Student: A lone histidine sits on a helix in the binding site of this target, a FeoA family protein from Clostridia.

The target's sequence is: MLLSMVSLGEIKKIKELRGKDSVKSHLQSLGFLPGEKIEVISENPSGIILLIKSTKIAINKAMANKIVVE

The starting minibinder is: GPKKKVPPITIVVPLEGLELTFIQDSSGELFFFKVLTTRDEKVLEKNLKEIDEVEKELLEKYKGYPKEFLEFIAESAELAKALVRNMLKEVK

Folding the sequences together gives this model.
């Protein structure tokens, strides 16, 4: 499922990254790697706030649509 | 590729305890990242003001660009402040 479909408070694992290589490289540098746990901690109309490896990261909806979770 | 493209844009704004990244790729898709690396209340409160200043500066710099791009800057600034406020609630 896409990260944009994950409900507030759910913990998922990253399955794969989509998009152009430059976008995937940015996500990988932020710790978005297959098998990594990710929690949605807040939602708003412009995007989502995540917890990954104890770091808070905000991404917009377009970016959330590039992250496949399971 | 052969299809009509826009010039790619990457804007990185490093601040104390956080970094804002705004991206338009060559297909026109718009991506925003904000990484928060501080729990210092004084730095976080300063970040709220700095994000507003960054927004004003970027809207002026990119005046005349497509409305979608300007709306993306404004929406990303609001999302960035939402992250800072989320951390402030935890540290207070």

How do they fit together?

Tutor: All structures and binding effects here are computed, not measured. The binder's third strand pairs with the target's strand from Lys56 to Asn60, while its side chains meet a helical surface around that histidine, His26. The binder's second helix covers target Ile49, Lys56 and Ala58. Each variant is compared with the template, the best design so far.

Student: Is aspartate in place of the binder's Glu75 tolerated without loss of affinity?

Tutor: Yes, predicted affinity is about unchanged. Either acid on the second helix only grazes target Ser46, so the template stays.

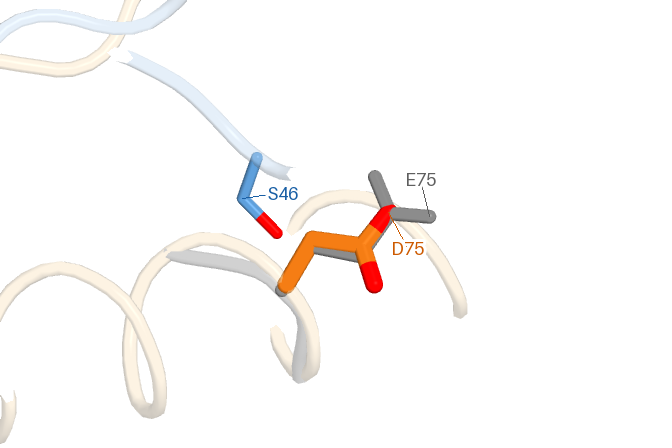
Aspartate (orange) in place of Glu75 (gray), with target Ser46 (blue). Each close-up shows one of several predicted models, with close polar atoms joined by dashes; the text counts only contacts that most of the models share.

Student: Could glutamate in place of Asp25, with valine in place of Ala82, cost the binder some grip?

Tutor: No, the modelled grip tightens, and this becomes the template. On the second strand, the longer Glu25 keeps contact with target Lys20, reaches Val23 and hydrogen-bonds to Ser22. On the second helix, Val82 rests against target Ile49, which alanine hardly reaches. Nearby packing shifts too, and neither mutation can take sole credit.

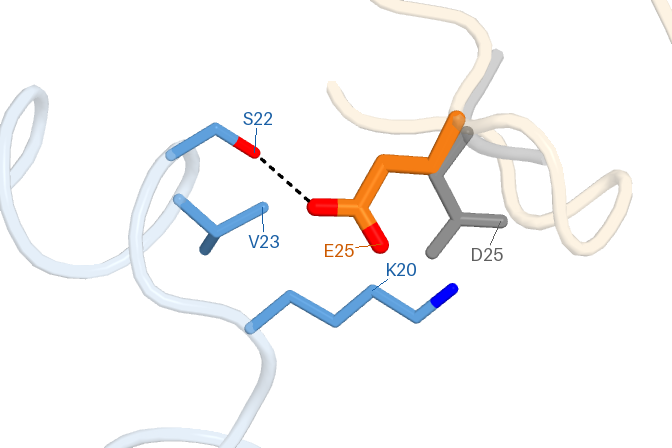
Glutamate in place of Asp25, with target Lys20, Ser22 and Val23.

Student: What does tryptophan in place of Phe31 do to the strength of the complex?

Tutor: It weakens it in the predictions. Phe31, on the third strand, nestles among target Val23, Ala62, Met63 and Lys66. Tryptophan loses Ala62, suggesting that the larger ring fits less well.

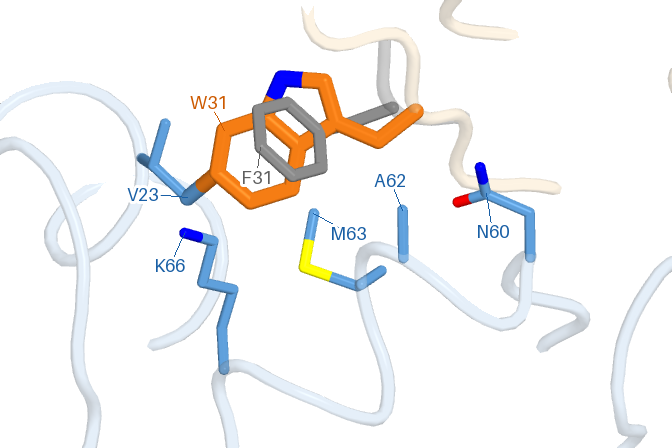
Tryptophan in place of Phe31, with target Val23, Ala62, Met63 and Lys66.

Student: With glutamate in place of Met87, would you call the binder stronger or weaker?

Tutor: Much weaker, as computed. Met87, on the second helix, lies against target Lys56. Glutamate keeps that contact and adds a salt bridge, but binder Arg39 now sits near the like-charged lysine, and some packing against target Asn44, Ala58 and Ile59 disappears. The new charge pair apparently cannot compensate.

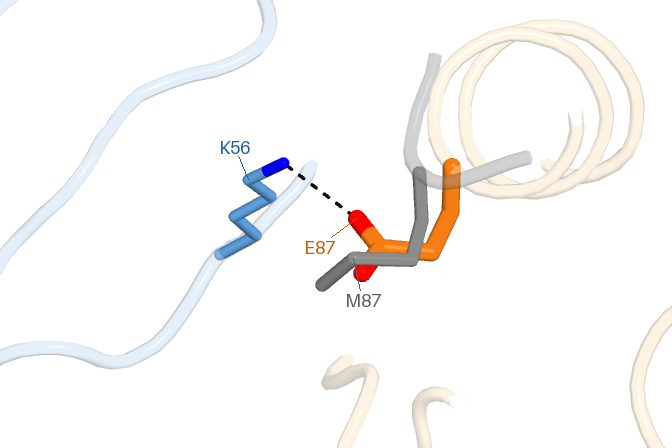
Glutamate in place of Met87, with target Lys56.

Student: Take methionine in place of Leu83 and tyrosine in place of Met87. Is the effect on affinity positive, negative or null?

Tutor: Strongly negative, by prediction. Met83 keeps leucine's contacts with target Ile49, Lys56 and Ala58 and adds Ile57, while Tyr87 still meets Lys56. However, the binder's third strand loses packing against target Ile57, Ala58 and Ile59. The new helix side chains may unsettle the paired strands, though either could be responsible.

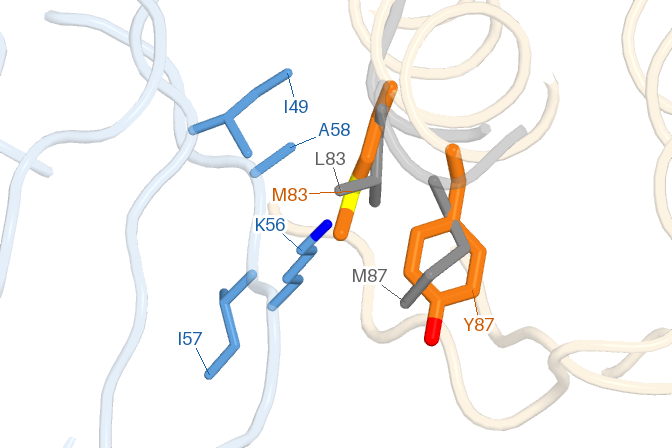
Methionine in place of Leu83 and tyrosine in place of Met87, with target Ile49, Lys56, Ile57 and Ala58.

Student: Does the binder tolerate lysine in place of Glu25?

Tutor: Yes, with similar computed affinity. Lysine trades the contacts with target Lys20, Ser22 and Val23 for a salt bridge to Asp21, seemingly an even exchange. The template keeps glutamate.

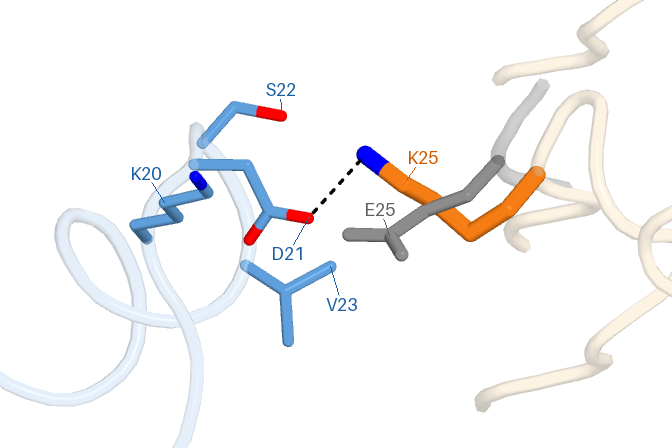
Lysine in place of Glu25, with target Lys20, Asp21, Ser22 and Val23.

Student: Could threonine in place of Phe33 loosen the grip?

Tutor: No, the predicted grip tightens greatly, giving a new template. Phenylalanine at this third-strand position touches target His26, Leu30 and Met63. Threonine keeps all three, adds Ile59 and hydrogen-bonds to His26. Binder Thr21 also reaches that histidine, although Glu25 loses its bond to target Ser22. A small, strand-favoring residue with a hydroxyl probably suits this partly polar spot better than a bulky ring.

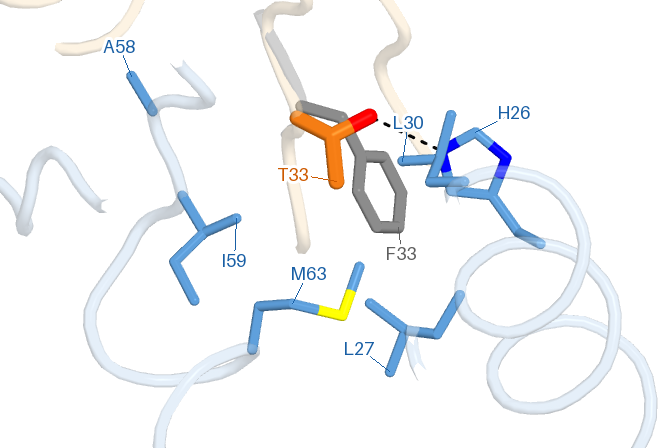
Threonine in place of Phe33, with target His26, Leu30, Ile59 and Met63.

Student: How does isoleucine in place of Glu25 affect the strength of the complex?

Tutor: Nothing notable is predicted, so glutamate stays. Isoleucine retains target Lys20 but loses Val23, and binder Thr33 slips away from target Met63, apparently at little cost.

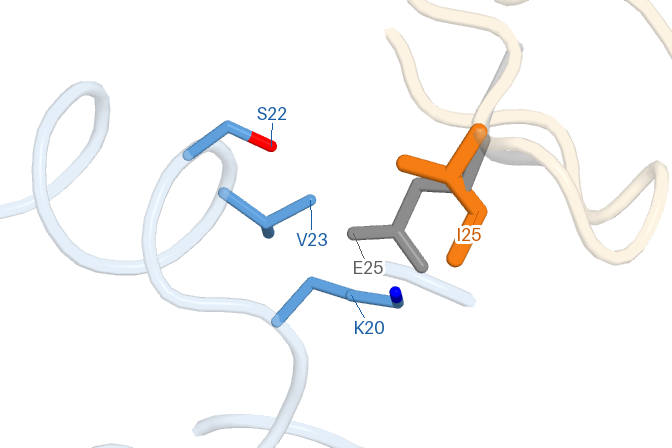
Isoleucine in place of Glu25, with target Lys20, Ser22 and Val23.

Student: Would tyrosine in place of Phe32 make a stronger or weaker binder?

Tutor: Neither; it is modelled as comparable, and Phe32 stays. The added hydroxyl bonds to the backbone of target Ser46, while packing against Ile59 and Asn60 and the backbone bonds to Asn60 persist. The new bond may only repay the cost of taking the hydroxyl out of water.

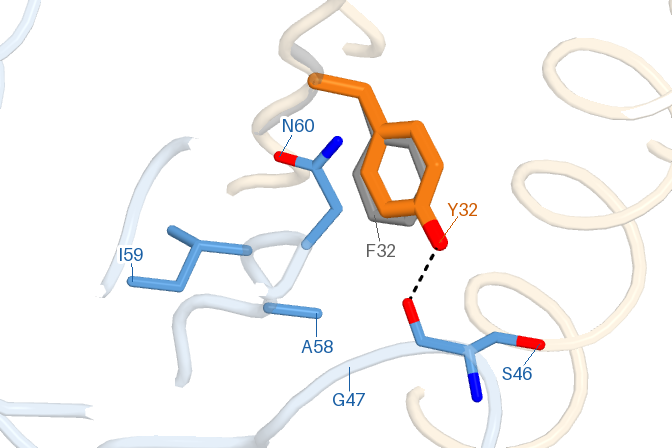
Tyrosine in place of Phe32, with target Ser46, Ile59 and Asn60.

Student: Is the effect of threonine in place of Glu78 positive, negative or null?

Tutor: Null for predicted affinity, leaving the template as it is. Neither side chain at this second-helix position makes lasting contact with the target.

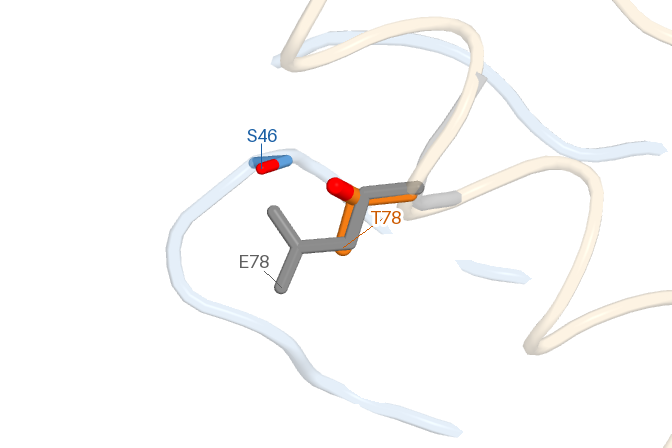
Threonine in place of Glu78, with target Ser46.

Student: Is alanine in place of Lys34 tolerated without loss of affinity?

Tutor: Yes, computed affinity even improves, and the mutation joins the template. The third strand's backbone bond to target Ala58 survives, though the packing there goes. Binder Leu79 gains contact with target Asn60, while some packing against His26, Ser46 and Ile59 is lost. These contacts do not readily explain the gain.

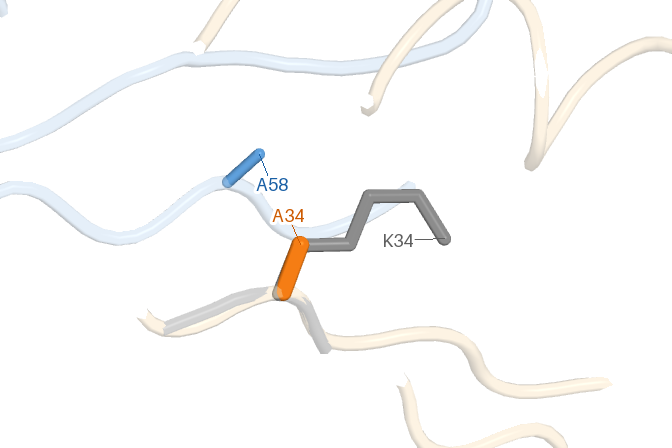
Alanine in place of Lys34, with target Ala58.

Student: Could asparagine in place of Leu79 cost some grip?

Tutor: No, the expected grip stays as before, and so does the template. Leucine, on the second helix, covers target Asn44, Gly47, Ala58 and Asn60. Asparagine instead touches Ser46 and hydrogen-bonds to the backbones of Ser46 and Ile59, so polar contacts seem able to replace the packing.

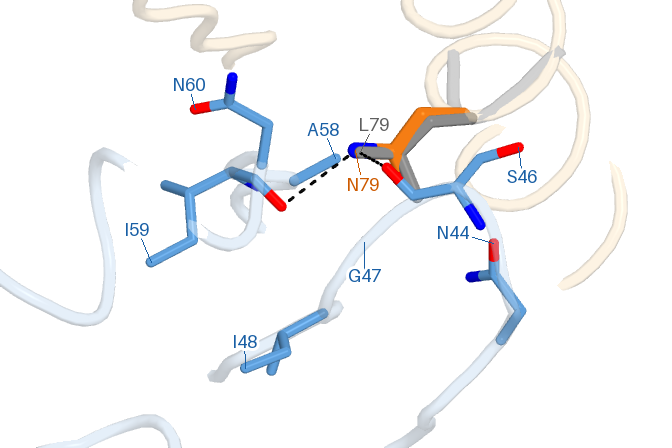
Asparagine in place of Leu79, with target Asn44, Ser46, Gly47, Ala58, Ile59 and Asn60.

Student: What does glutamine in place of Val82 do to the complex?

Tutor: Little to its computed strength, so valine stays. Glutamine gives up valine's packing against target Ile49, only brushing it and Asn44, while binder Thr33 regains packing against target His26.

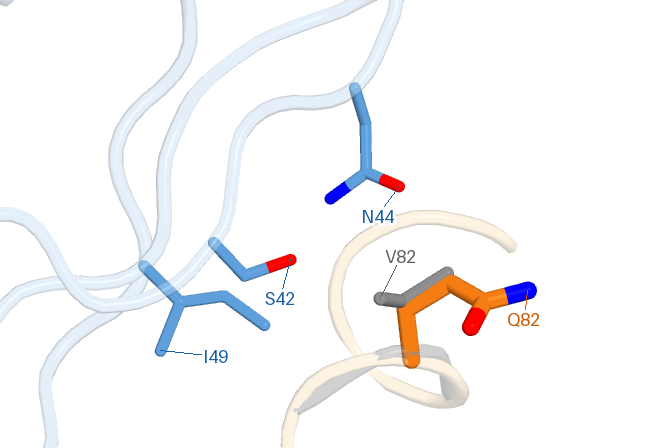
Glutamine in place of Val82, with target Ser42, Asn44 and Ile49.

Student: With lysine in place of Glu75, is the binder stronger or weaker?

Tutor: Neither, according to the predictions, and Glu75 remains. Both residues merely skim target Ser46, which may be why even reversing the charge matters so little.

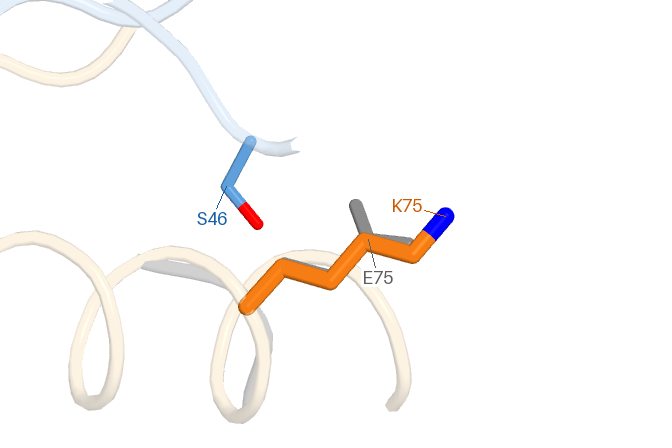
Lysine in place of Glu75, with target Ser46.

Student: Is alanine back in place of Val82 positive, negative or null for affinity?

Tutor: Null, as modelled, although close contact with target Ile49 fades. The template keeps valine. This hints that the earlier paired gain owes more to replacing Asp25, but the surrounding design now differs.

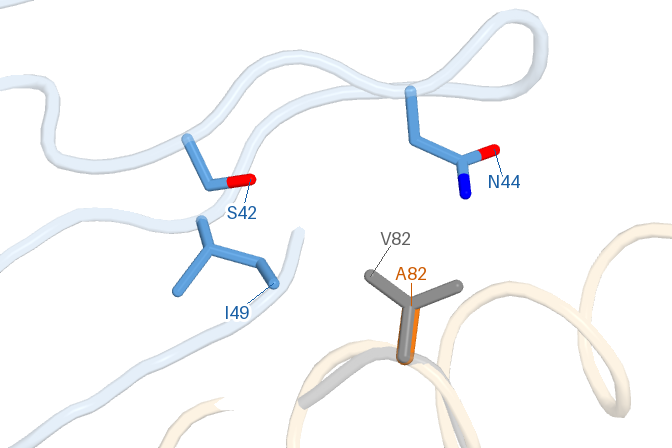
Alanine in place of Val82, with target Ser42, Asn44 and Ile49.

Student: Can the binder accept tryptophan in place of Glu29 without losing affinity?

Tutor: Yes, predicted affinity holds, with no change of template. Glu29, on the third strand, forms a salt bridge with target Lys66, whereas tryptophan only grazes Ala62. That bridge appears dispensable.

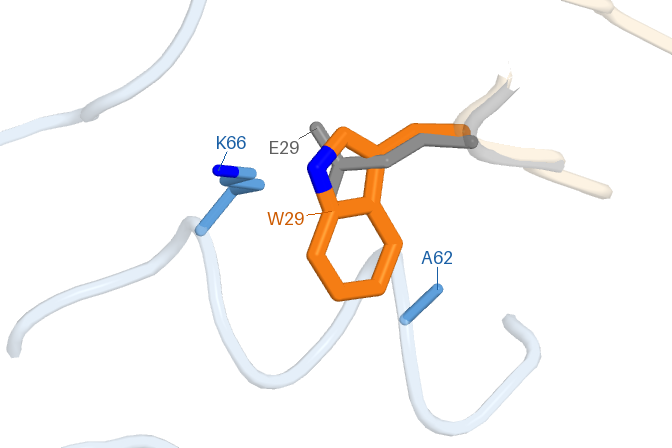
Tryptophan in place of Glu29, with target Ala62 and Lys66.

Student: Could asparagine in place of Ile23, with leucine in place of Val35, loosen the grip?

Tutor: No, the computed grip is much the same, and neither is carried forward. On the second strand, Asn23 loses isoleucine's contact with target His26. On the third, Leu35 meets target Leu30 and Ile57 just as valine does. Opposing effects could be hidden within the pair.

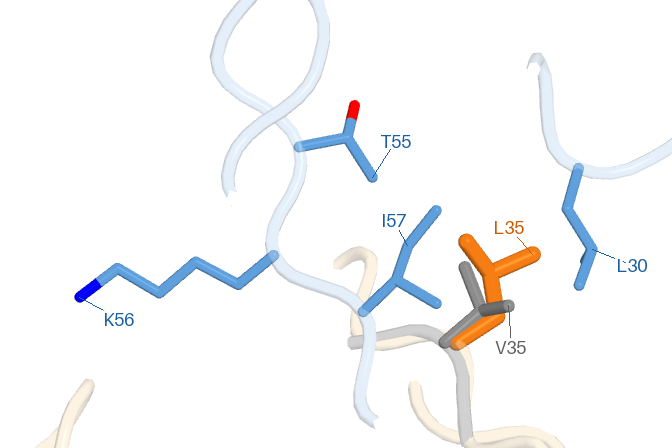
Leucine in place of Val35, with target Leu30 and Ile57.

Student: Which design is best overall?

Tutor: The one with glutamate in place of Asp25, threonine in place of Phe33, alanine in place of Lys34 and valine in place of Ala82. It is predicted to bind far better than the start, with a confidently modelled interface.

Its sequence is: GPKKKVPPITIVVPLEGLELTFIQESSGELFFTAVLTTRDEKVLEKNLKEIDEVEKELLEKYKGYPKEFLEFIAESAELAKVLVRNMLKEVK

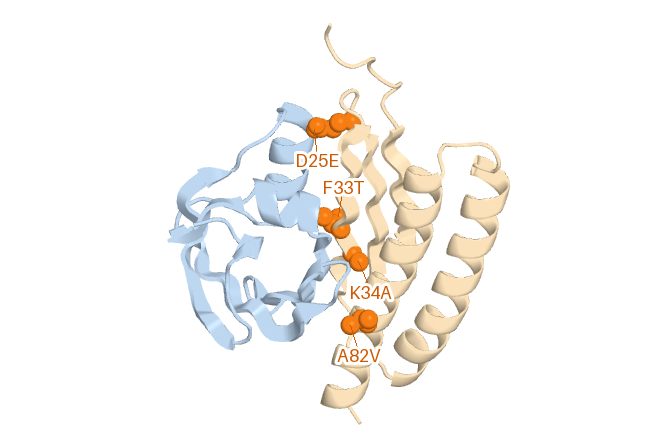
The final complex, with the target pale blue, the binder pale orange and side chains that differ from the start as orange spheres.

Student: So what does this target want from a binder?

Tutor: The predictions favor a strand whose backbone, at binder positions 32, 34 and 36, pairs with target Asn60, Ala58 and Lys56. Along it, they prefer phenylalanine at 31 against target Val23, Ala62 and Met63, a small hydrogen-bonding threonine at 33 beside His26, and alanine over lysine at 34. On the binder's helix, they favor keeping the nonpolar Leu83 and Met87 against target Lys56, which binder Asn86 and Glu90 also engage through polar contacts.

Binder positions 29, 75, 78, 79 and 82 tolerate the alternatives tried, and glutamate, lysine and isoleucine perform alike at 25. The predictions argue against tryptophan at 31, phenylalanine at 33, glutamate at 87, and methionine at 83 combined with tyrosine at 87. They give no reason to add a salt bridge or hydrogen bond for its own sake.